User: The target is a bacterial type II toxin-antitoxin system toxin of the RelE/ParE family: MDFEIEKKELIELYTTGKSKRLPPGIAYKFVDRIERIKASKTIDDLRNPPSMNFEKMQGHDNTFSIRLNQQYRLIFIVEFADKEMKTGKVYVKEIWDHGKKY

The starting design is a minibinder of 92 residues: SGALYRRAAREFRRRLREAGIPPDAVRDFMRELPERFRAFMDEVRNDPDDDDHDHDHDDHDHGGGEDDRIARMFVRGAFTIAREVYRRRNAQ

Structure prediction before any mutation:
């Protein structure tokens, strides 16, 4: 699927592998997830592997998350091009500090 | 960890050359690679619940499957970043 990264912090992370806020190793997880989005044909392709923990975010239109590690998730929006809501353009929104311990 | 790094470094260099990146730029990227690898391995240690590596504990591979998975993830990320850095630096 086509994608776009609009947030300056994430553009810098993708293009240099560095971030002021994020641990330096997170870049490799982020790039891996971007490459998986890029290679996907439909949003269902992002359900694998299960360790990505692909989720639709409740209370947000067409907003999804995938796991980077136990602390961070990648948040993205899909502008769907079909009525079955299977494919479209991905807008990479942010890396969210989930702090998840569950 | 030395063997894992050497495997990753060999594959990384190969992919850079295959992508047409000139030898002097390859040399510069290879100089930075140890620091990037340490940062990646710190992330791997801090995320034990990324459990694909635990499923490769069969004795047949002697941990080679998990090392291979880790090396591939690092190389994919490192190559993507290096290619983008090179592209932007030479997009005059």
């Amino acid at each position: 699927m086509d994608f776009e990264i609009e947030k300056k912090e994430l553009i810098e992370l993708y293009t240099t592998g560095k971030s002021k806020r994020l641990p330096p190793g997170i870049a490799y997880k982020f790039v891996d997830r971007i490459e998986r989005i890029k290679a996907s044909k439909t949003i269902d392709d992002l359900r694998n592997p299960p360790s990505m923990n692909f989720e639709k975010m409740q209370g947000h239109d067409n907003t999804f998350s995938i796991r980077l590690n136990q602390q961070y998730r990648l948040i993205f929006i899909v502008e769907f091009a079909d009525k079955e809501m299977k494919t479209g353009k991905v807008y990479v929104k942010e890396i969210w500090d989930h702090g998840k311990k569950y | 960890s030395g063997a894992l790094y050497r495997r990753a470094a060999r594959e990384f260099r190969r992919r850079l050359r295959e992508a047409g990146i000139p030898p002097d730029a390859v040399r510069d990227f290879m100089r930075e690679l140890p620091e990037r690898f340490r940062a990646f391995m710190d992330e791997v240690r801090n995320d034990p619940d990324d459990d694909d590596h635990d499923h490769d504990h069969d004795d047949h591979d002697h941990g080679g499957g998990e090392d291979d998975r880790i090396a591939r993830m690092f190389v994919r990320g490192a190559f993507t970043i290096a290619r983008e850095v090179y592209r932007r630096r030479n997009a005059q």

Where do they meet?

Advisor: The binder's second and third helices lie against a mostly helical face of the target. Binder Phe40 and Phe74 rest against target Tyr28, and binder Thr80 and Ile81 against target Val31. Binder Glu43 hydrogen-bonds to target Asn69, while Asp47, in the binder's connecting loop, forms salt bridges with target Lys29 and Arg67. All structures and outcomes here come from computational prediction, with no measurement behind them.

User: What happens on changing the binder's glutamate 43 to arginine?

Advisor: This edit is predicted to destabilize the complex severely. The glutamate, on the second helix, touches target Gly25 and Asn69, whereas the mutant cannot be placed reliably on the target. A long positive side chain may be unwelcome so near target Lys29. The starting design remains the running best.

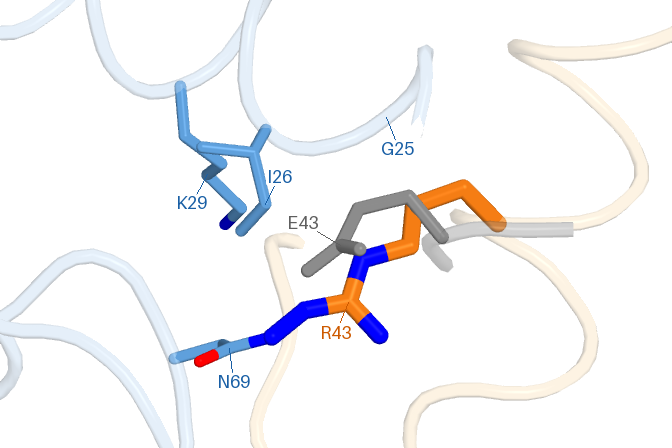
Binder glutamate 43 to arginine, with the old side chain gray, the new one orange, and target Gly25, Ile26, Lys29 and Asn69 blue. Dashes in these pictures mark polar contacts in a single prediction; the text follows the consensus of the predictions, so the two can differ.

User: What about threonine 80 to tryptophan, on the binder's third helix?

Advisor: Predicted affinity is about the same, so the edit is not kept. Tryptophan retains the contact with target Val31, reaches target Tyr14 and hydrogen-bonds to its backbone. The cost of accommodating a large ring may offset those gains.

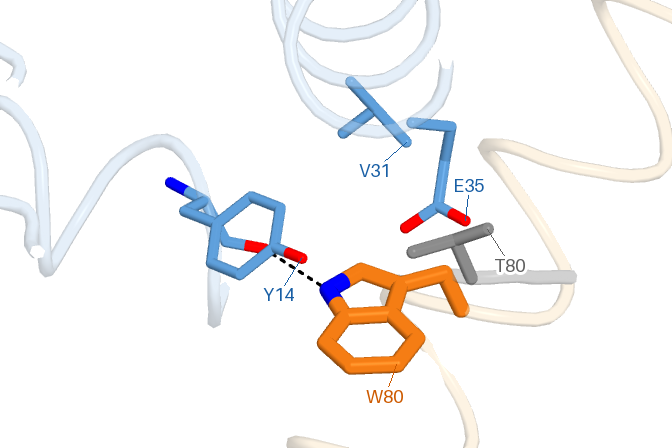
Binder threonine 80 to tryptophan, with target Tyr14, Val31 and Glu35.

User: And threonine 80 to valine?

Advisor: This mutant comes out ahead in the prediction and becomes the running best. Valine has a methyl where threonine has a hydroxyl, and it touches target Tyr14 and Glu35 as well as Val31. A compact nonpolar group probably suits that patch. Elsewhere, binder Glu43 gains a salt bridge with target Lys29, which may contribute.

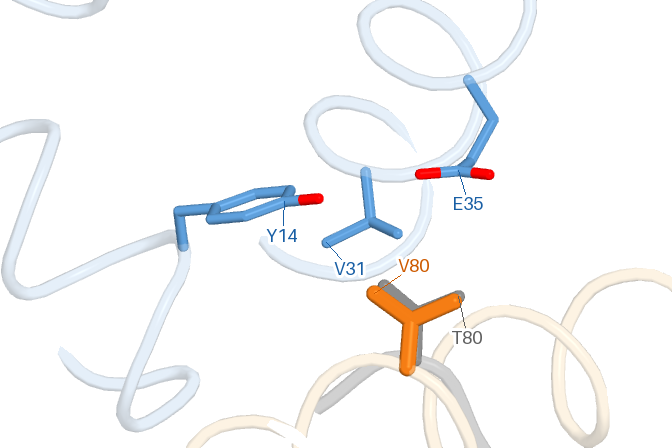
Binder threonine 80 to valine, with target Tyr14, Val31 and Glu35.

User: With Val80 in the binder, what does phenylalanine 74 to methionine do?

Advisor: It is predicted to weaken binding, so phenylalanine stays. This third-helix position still meets target Tyr28, but a flexible chain probably matches that ring less well. Binder Glu43 also loses its salt bridge with target Lys29, and new contacts from binder Arg36 and Ala78 to target Tyr28 do not appear to compensate.

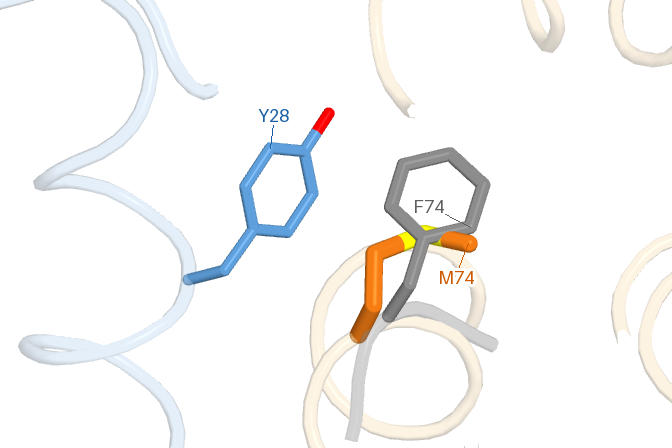
Binder phenylalanine 74 to methionine, beside target Tyr28.

User: How does isoleucine 81 to asparagine fare, on the same helix?

Advisor: It comes out far behind in the prediction and is dropped. In the running best, isoleucine nestles among target Thr16, Gly17, Tyr28 and Val31. The mutant has no dependable bound arrangement, plausibly because a polar amide is costly to bury where a hydrocarbon fits.

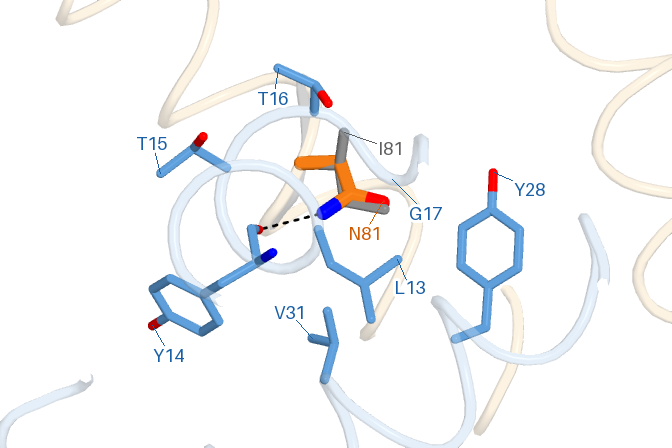
Binder isoleucine 81 to asparagine, with target residues including Thr16, Gly17, Tyr28 and Val31.

User: What about the binder's phenylalanine 74 to tyrosine?

Advisor: Predicted affinity is lower, and the running best stands. The ring still meets target Tyr28, but binder Glu43 loses its salt bridge to target Lys29, and binder Arg88 its hydrogen bond to target Thr15. The added hydroxyl may shift how the helices sit.

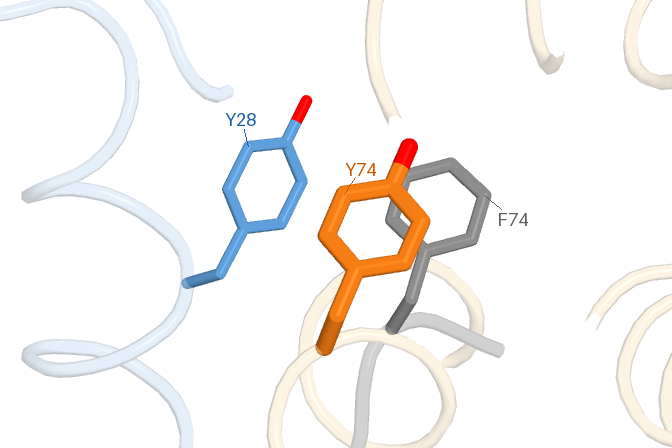
Binder phenylalanine 74 to tyrosine, beside target Tyr28.

User: And the binder's glutamate 43 to lysine?

Advisor: That is predicted to weaken binding greatly, so glutamate stays. It pairs with target Lys29 and hydrogen-bonds to target Asn69, while the lysine mutant finds no convincing placement. Together with the arginine result, this suggests that positive charge is poorly tolerated here.

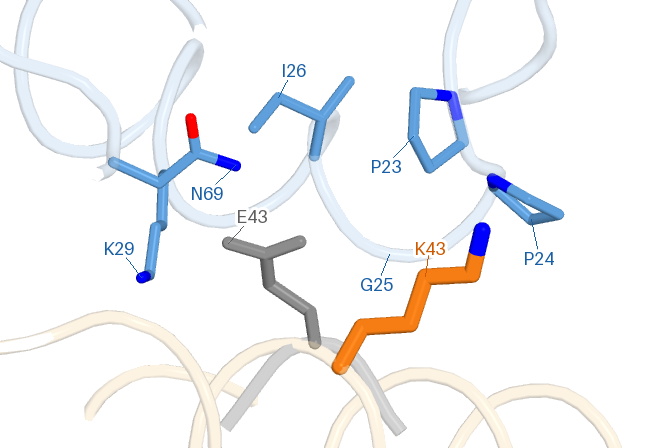
Binder glutamate 43 to lysine, overlaid on the earlier design's pose, with target residues including Gly25, Lys29 and Asn69.

User: What does arginine 36 to serine do on the binder's second helix?

Advisor: The mutant comes out level in the prediction and is not carried forward. Arginine hydrogen-bonds to the backbone of target Thr16, and serine bonds to target Tyr28 instead. One polar contact seems to stand in for the other.

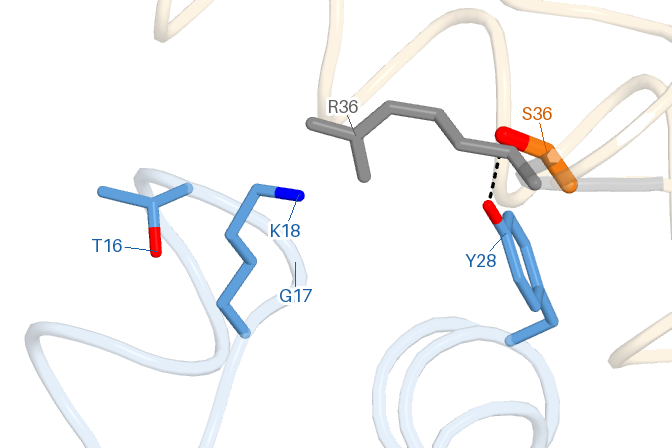
Binder arginine 36 to serine, with target Thr16, Gly17, Lys18 and Tyr28.

User: A turn along that helix, what about phenylalanine 40 to valine?

Advisor: Predicted affinity is far lower, and the edit is discarded. Phenylalanine lies against target Tyr28, and with valine the binder's position becomes uncertain. Valine is also nonpolar, so the missing ingredient is probably the ring's reach and broad face.

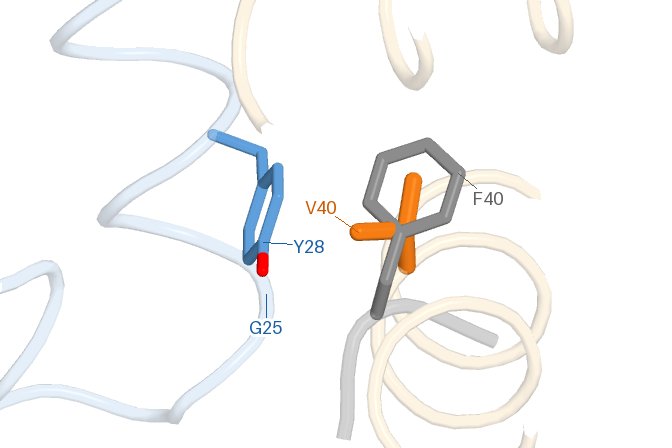
Binder phenylalanine 40 to valine, with target Gly25 and Tyr28.

User: How about valine 85 to asparagine, on the binder's third helix?

Advisor: This is predicted to stabilize the complex substantially, and Asn85 joins Val80 in the running best. Valine only grazes target Thr15 and Thr16, whereas asparagine hydrogen-bonds to the backbone of Thr15. The amide likely turns a marginal contact into a specific one by giving an accessible backbone group a partner.

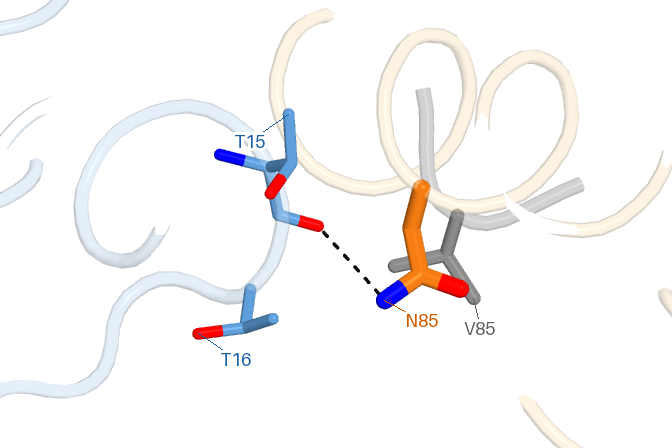
Binder valine 85 to asparagine, with target Thr15 and Thr16.

User: On that binder, what does glutamate 43 to aspartate do?

Advisor: It comes out behind in the prediction, so glutamate is retained. Aspartate still touches target Gly25 and hydrogen-bonds to target Asn69, and it makes a salt bridge with target Lys29. It lacks glutamate's close packing against that lysine, however, which suggests that length matters along with charge.

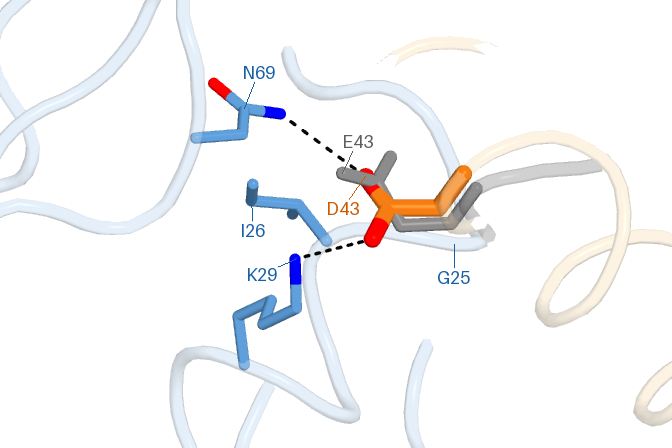
Binder glutamate 43 to aspartate, with target Gly25, Ile26, Lys29 and Asn69.

User: What about the binder's valine 80 to lysine?

Advisor: The edit is predicted to destabilize the complex greatly and is not kept. Lysine forms a salt bridge with target Glu35 and still meets Val31, but gives up target Tyr14. The ion pair apparently cannot repay the lost packing and the cost of a charge on a partly nonpolar patch.

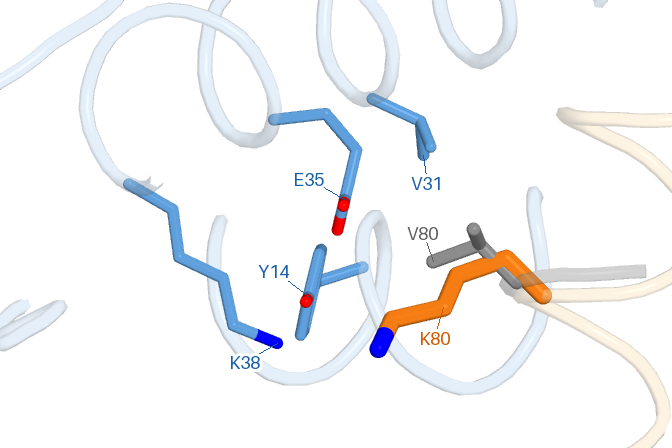
Binder valine 80 to lysine, with target Tyr14, Val31, Glu35 and Lys38.

User: And glycine 77 to tryptophan, on the same helix?

Advisor: Predicted affinity is much lower, so glycine stays. It only skims target Tyr28 and Val31, while tryptophan presses against target Ala27 and Tyr28. The added contact does not explain the loss, though the bulky ring may keep the helix from settling close to the target.

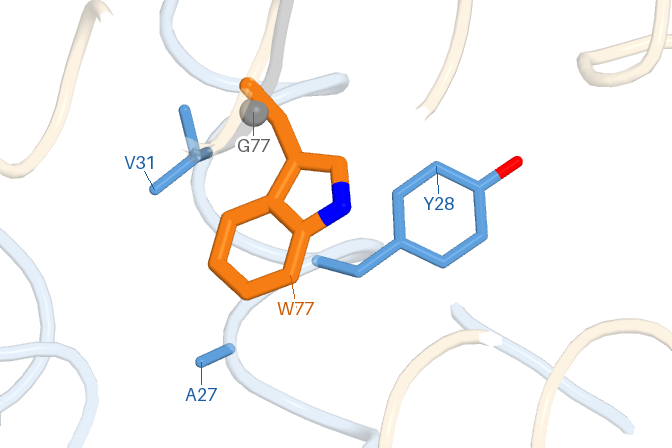
Binder glycine 77 to tryptophan, with target Ala27, Tyr28 and Val31.

User: How does the binder's valine 80 to methionine fare?

Advisor: This mutant falls far behind in the prediction and is set aside. Like lysine, methionine touches target Val31 and Glu35 but loses Tyr14. Since tryptophan reaches that tyrosine and does about as well as threonine, the trouble may lie in shape and flexibility more than size.

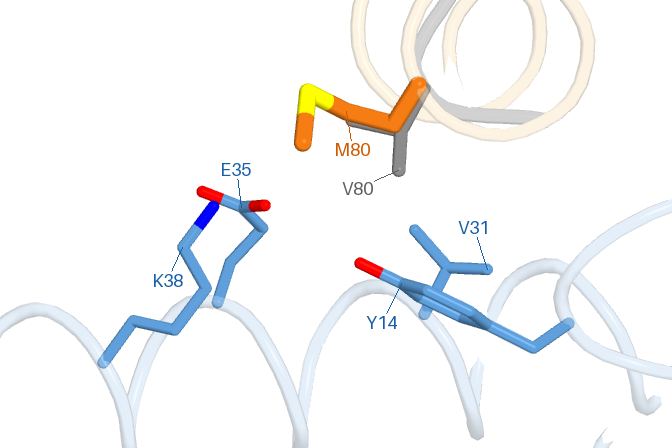
Binder valine 80 to methionine, with target Tyr14, Val31, Glu35 and Lys38.

User: What happens with the binder's phenylalanine 74 to leucine?

Advisor: It is predicted to weaken binding sharply, leaving the running best unchanged. Leucine keeps contact with target Tyr28, but binder Ile81 loses its own contact with that residue. The flat phenyl ring may help organize the surrounding packing in a way that leucine cannot.

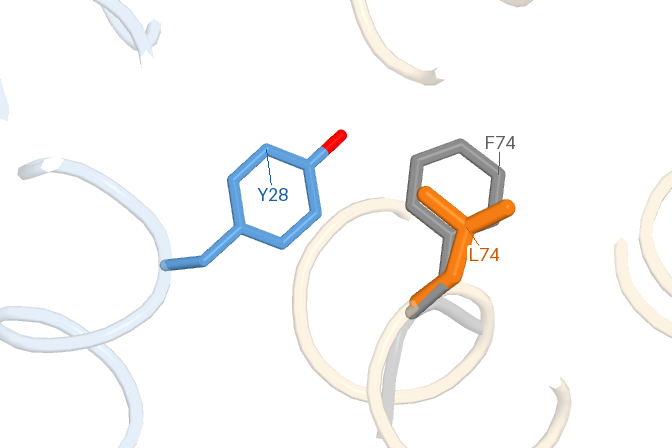
Binder phenylalanine 74 to leucine, beside target Tyr28.

User: And phenylalanine 74 to tyrosine, now that the binder carries Asn85?

Advisor: Here predicted affinity is far lower, and phenylalanine again stays. Either ring meets target Tyr28, although in the mutant binder Arg36 comes near the similarly charged target Lys18. These contacts do not clearly account for so large a drop.

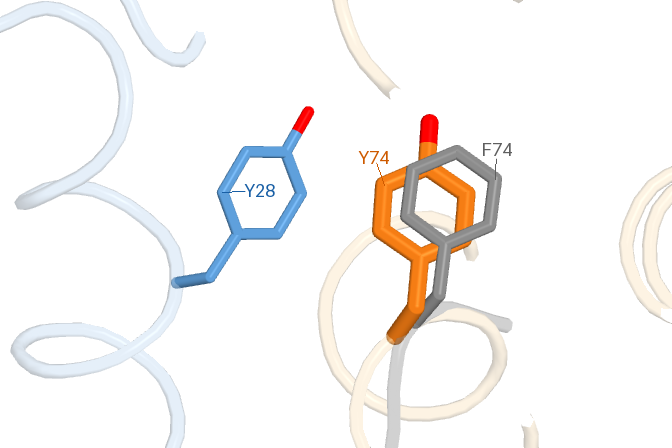
Binder phenylalanine 74 to tyrosine, with target Tyr28.

User: What about aspartate 50 to glutamine, in the binder's loop?

Advisor: It is predicted to strengthen binding, and this mutant becomes the running best. Aspartate touches target Ser51, while glutamine has no lasting target contact. Nearby, binder Asp47 gains hydrogen bonds to target Lys29 and the backbone of target Gln70, and binder Asp49 settles against the same lysine. The benefit is probably indirect, with one less charge letting this acidic loop rearrange.

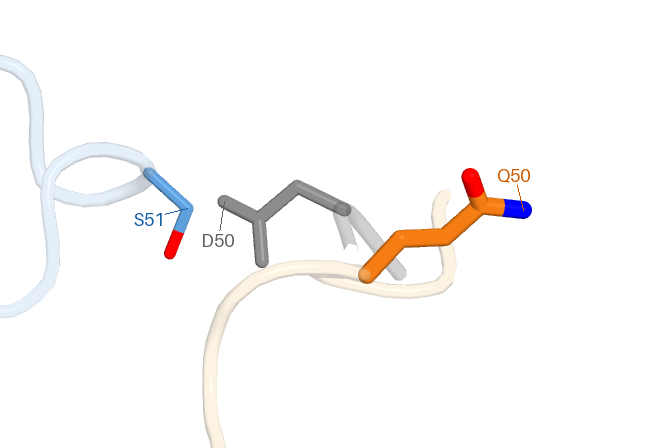
Binder aspartate 50 to glutamine, beside target Ser51.

User: What does the binder's phenylalanine 40 to glutamate do?

Advisor: It is predicted to destabilize the complex severely and is dropped. The ring that meets target Tyr28 is gone, and no trustworthy bound structure emerges. As with valine, lost aromatic packing is a likely cause, here perhaps compounded by burying a charge.

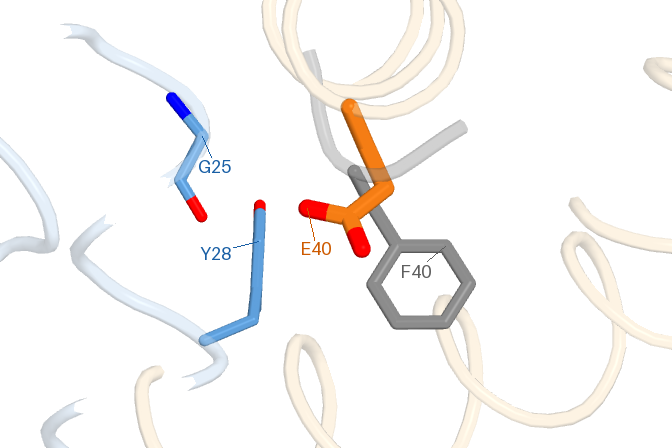
Binder phenylalanine 40 to glutamate, with target Gly25 and Tyr28.

User: And histidine 53 to glutamate, in the binder's loop?

Advisor: Predicted affinity is essentially unchanged, so histidine remains. Neither side chain holds a persistent contact with the target, which may be why the added charge matters so little.

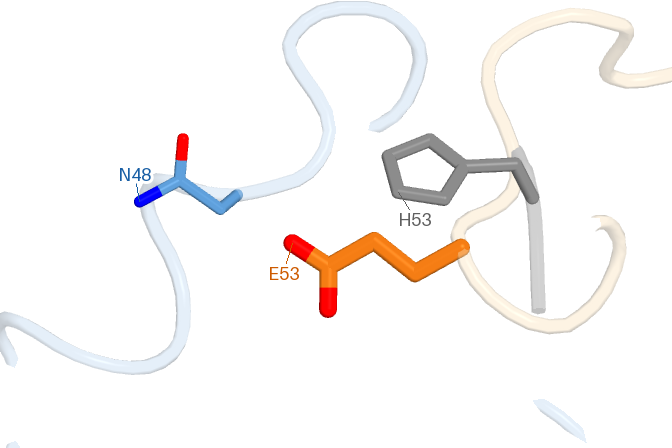
Binder histidine 53 to glutamate, with target Asn48.

User: Which design is best overall?

Advisor: The design combining threonine 80 to valine, valine 85 to asparagine and aspartate 50 to glutamine comes out far ahead of the start in the prediction, with a confidently modelled interface. Its sequence is: SGALYRRAAREFRRRLREAGIPPDAVRDFMRELPERFRAFMDEVRNDPDQDDHDHDHDDHDHGGGEDDRIARMFVRGAFVIARENYRRRNAQ

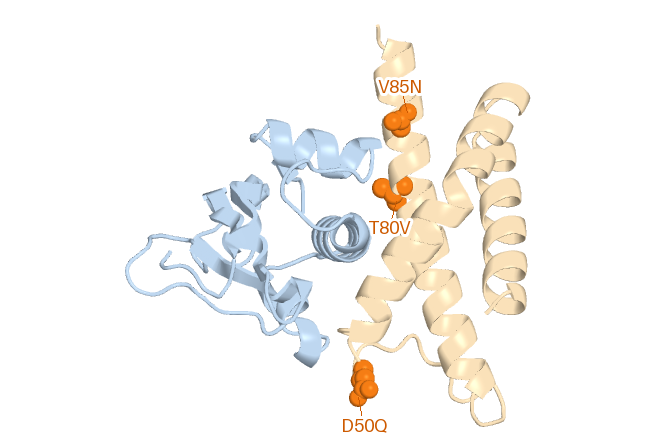
The whole final complex, with the target pale blue, the binder pale orange and the side chains that differ from the start as orange spheres.

User: What does this target want from a binder?

Advisor: The predictions favor a closely fitted nonpolar core around target Tyr28 and Val31. On the binder, that means phenylalanine at 40 and 74, isoleucine at 81, and a compact valine at 80 that also reaches target Tyr14. Even conservative replacements at 74 lower predicted affinity.

Around the core, they favor well-placed polar groups: binder Glu43 reaching target Lys29 and Asn69, and binder Asn85 bonding to the backbone of target Thr15. In the final model, the binder's loop residues Asp47, Asp49 and Asp52 pair with a basic patch of target Lys29, Arg33, Arg36 and Arg67, yet neutral glutamine is preferred to aspartate at binder position 50. Binder positions 36 and 53 tolerate the replacements tried.

The predictions argue against a positive or shortened side chain at binder position 43, removing the ring at 40, an amide at 81, long flexible chains at 80, and a bulky ring in place of Gly77. An added salt bridge or extra contact seems worth little when it disturbs the existing fit.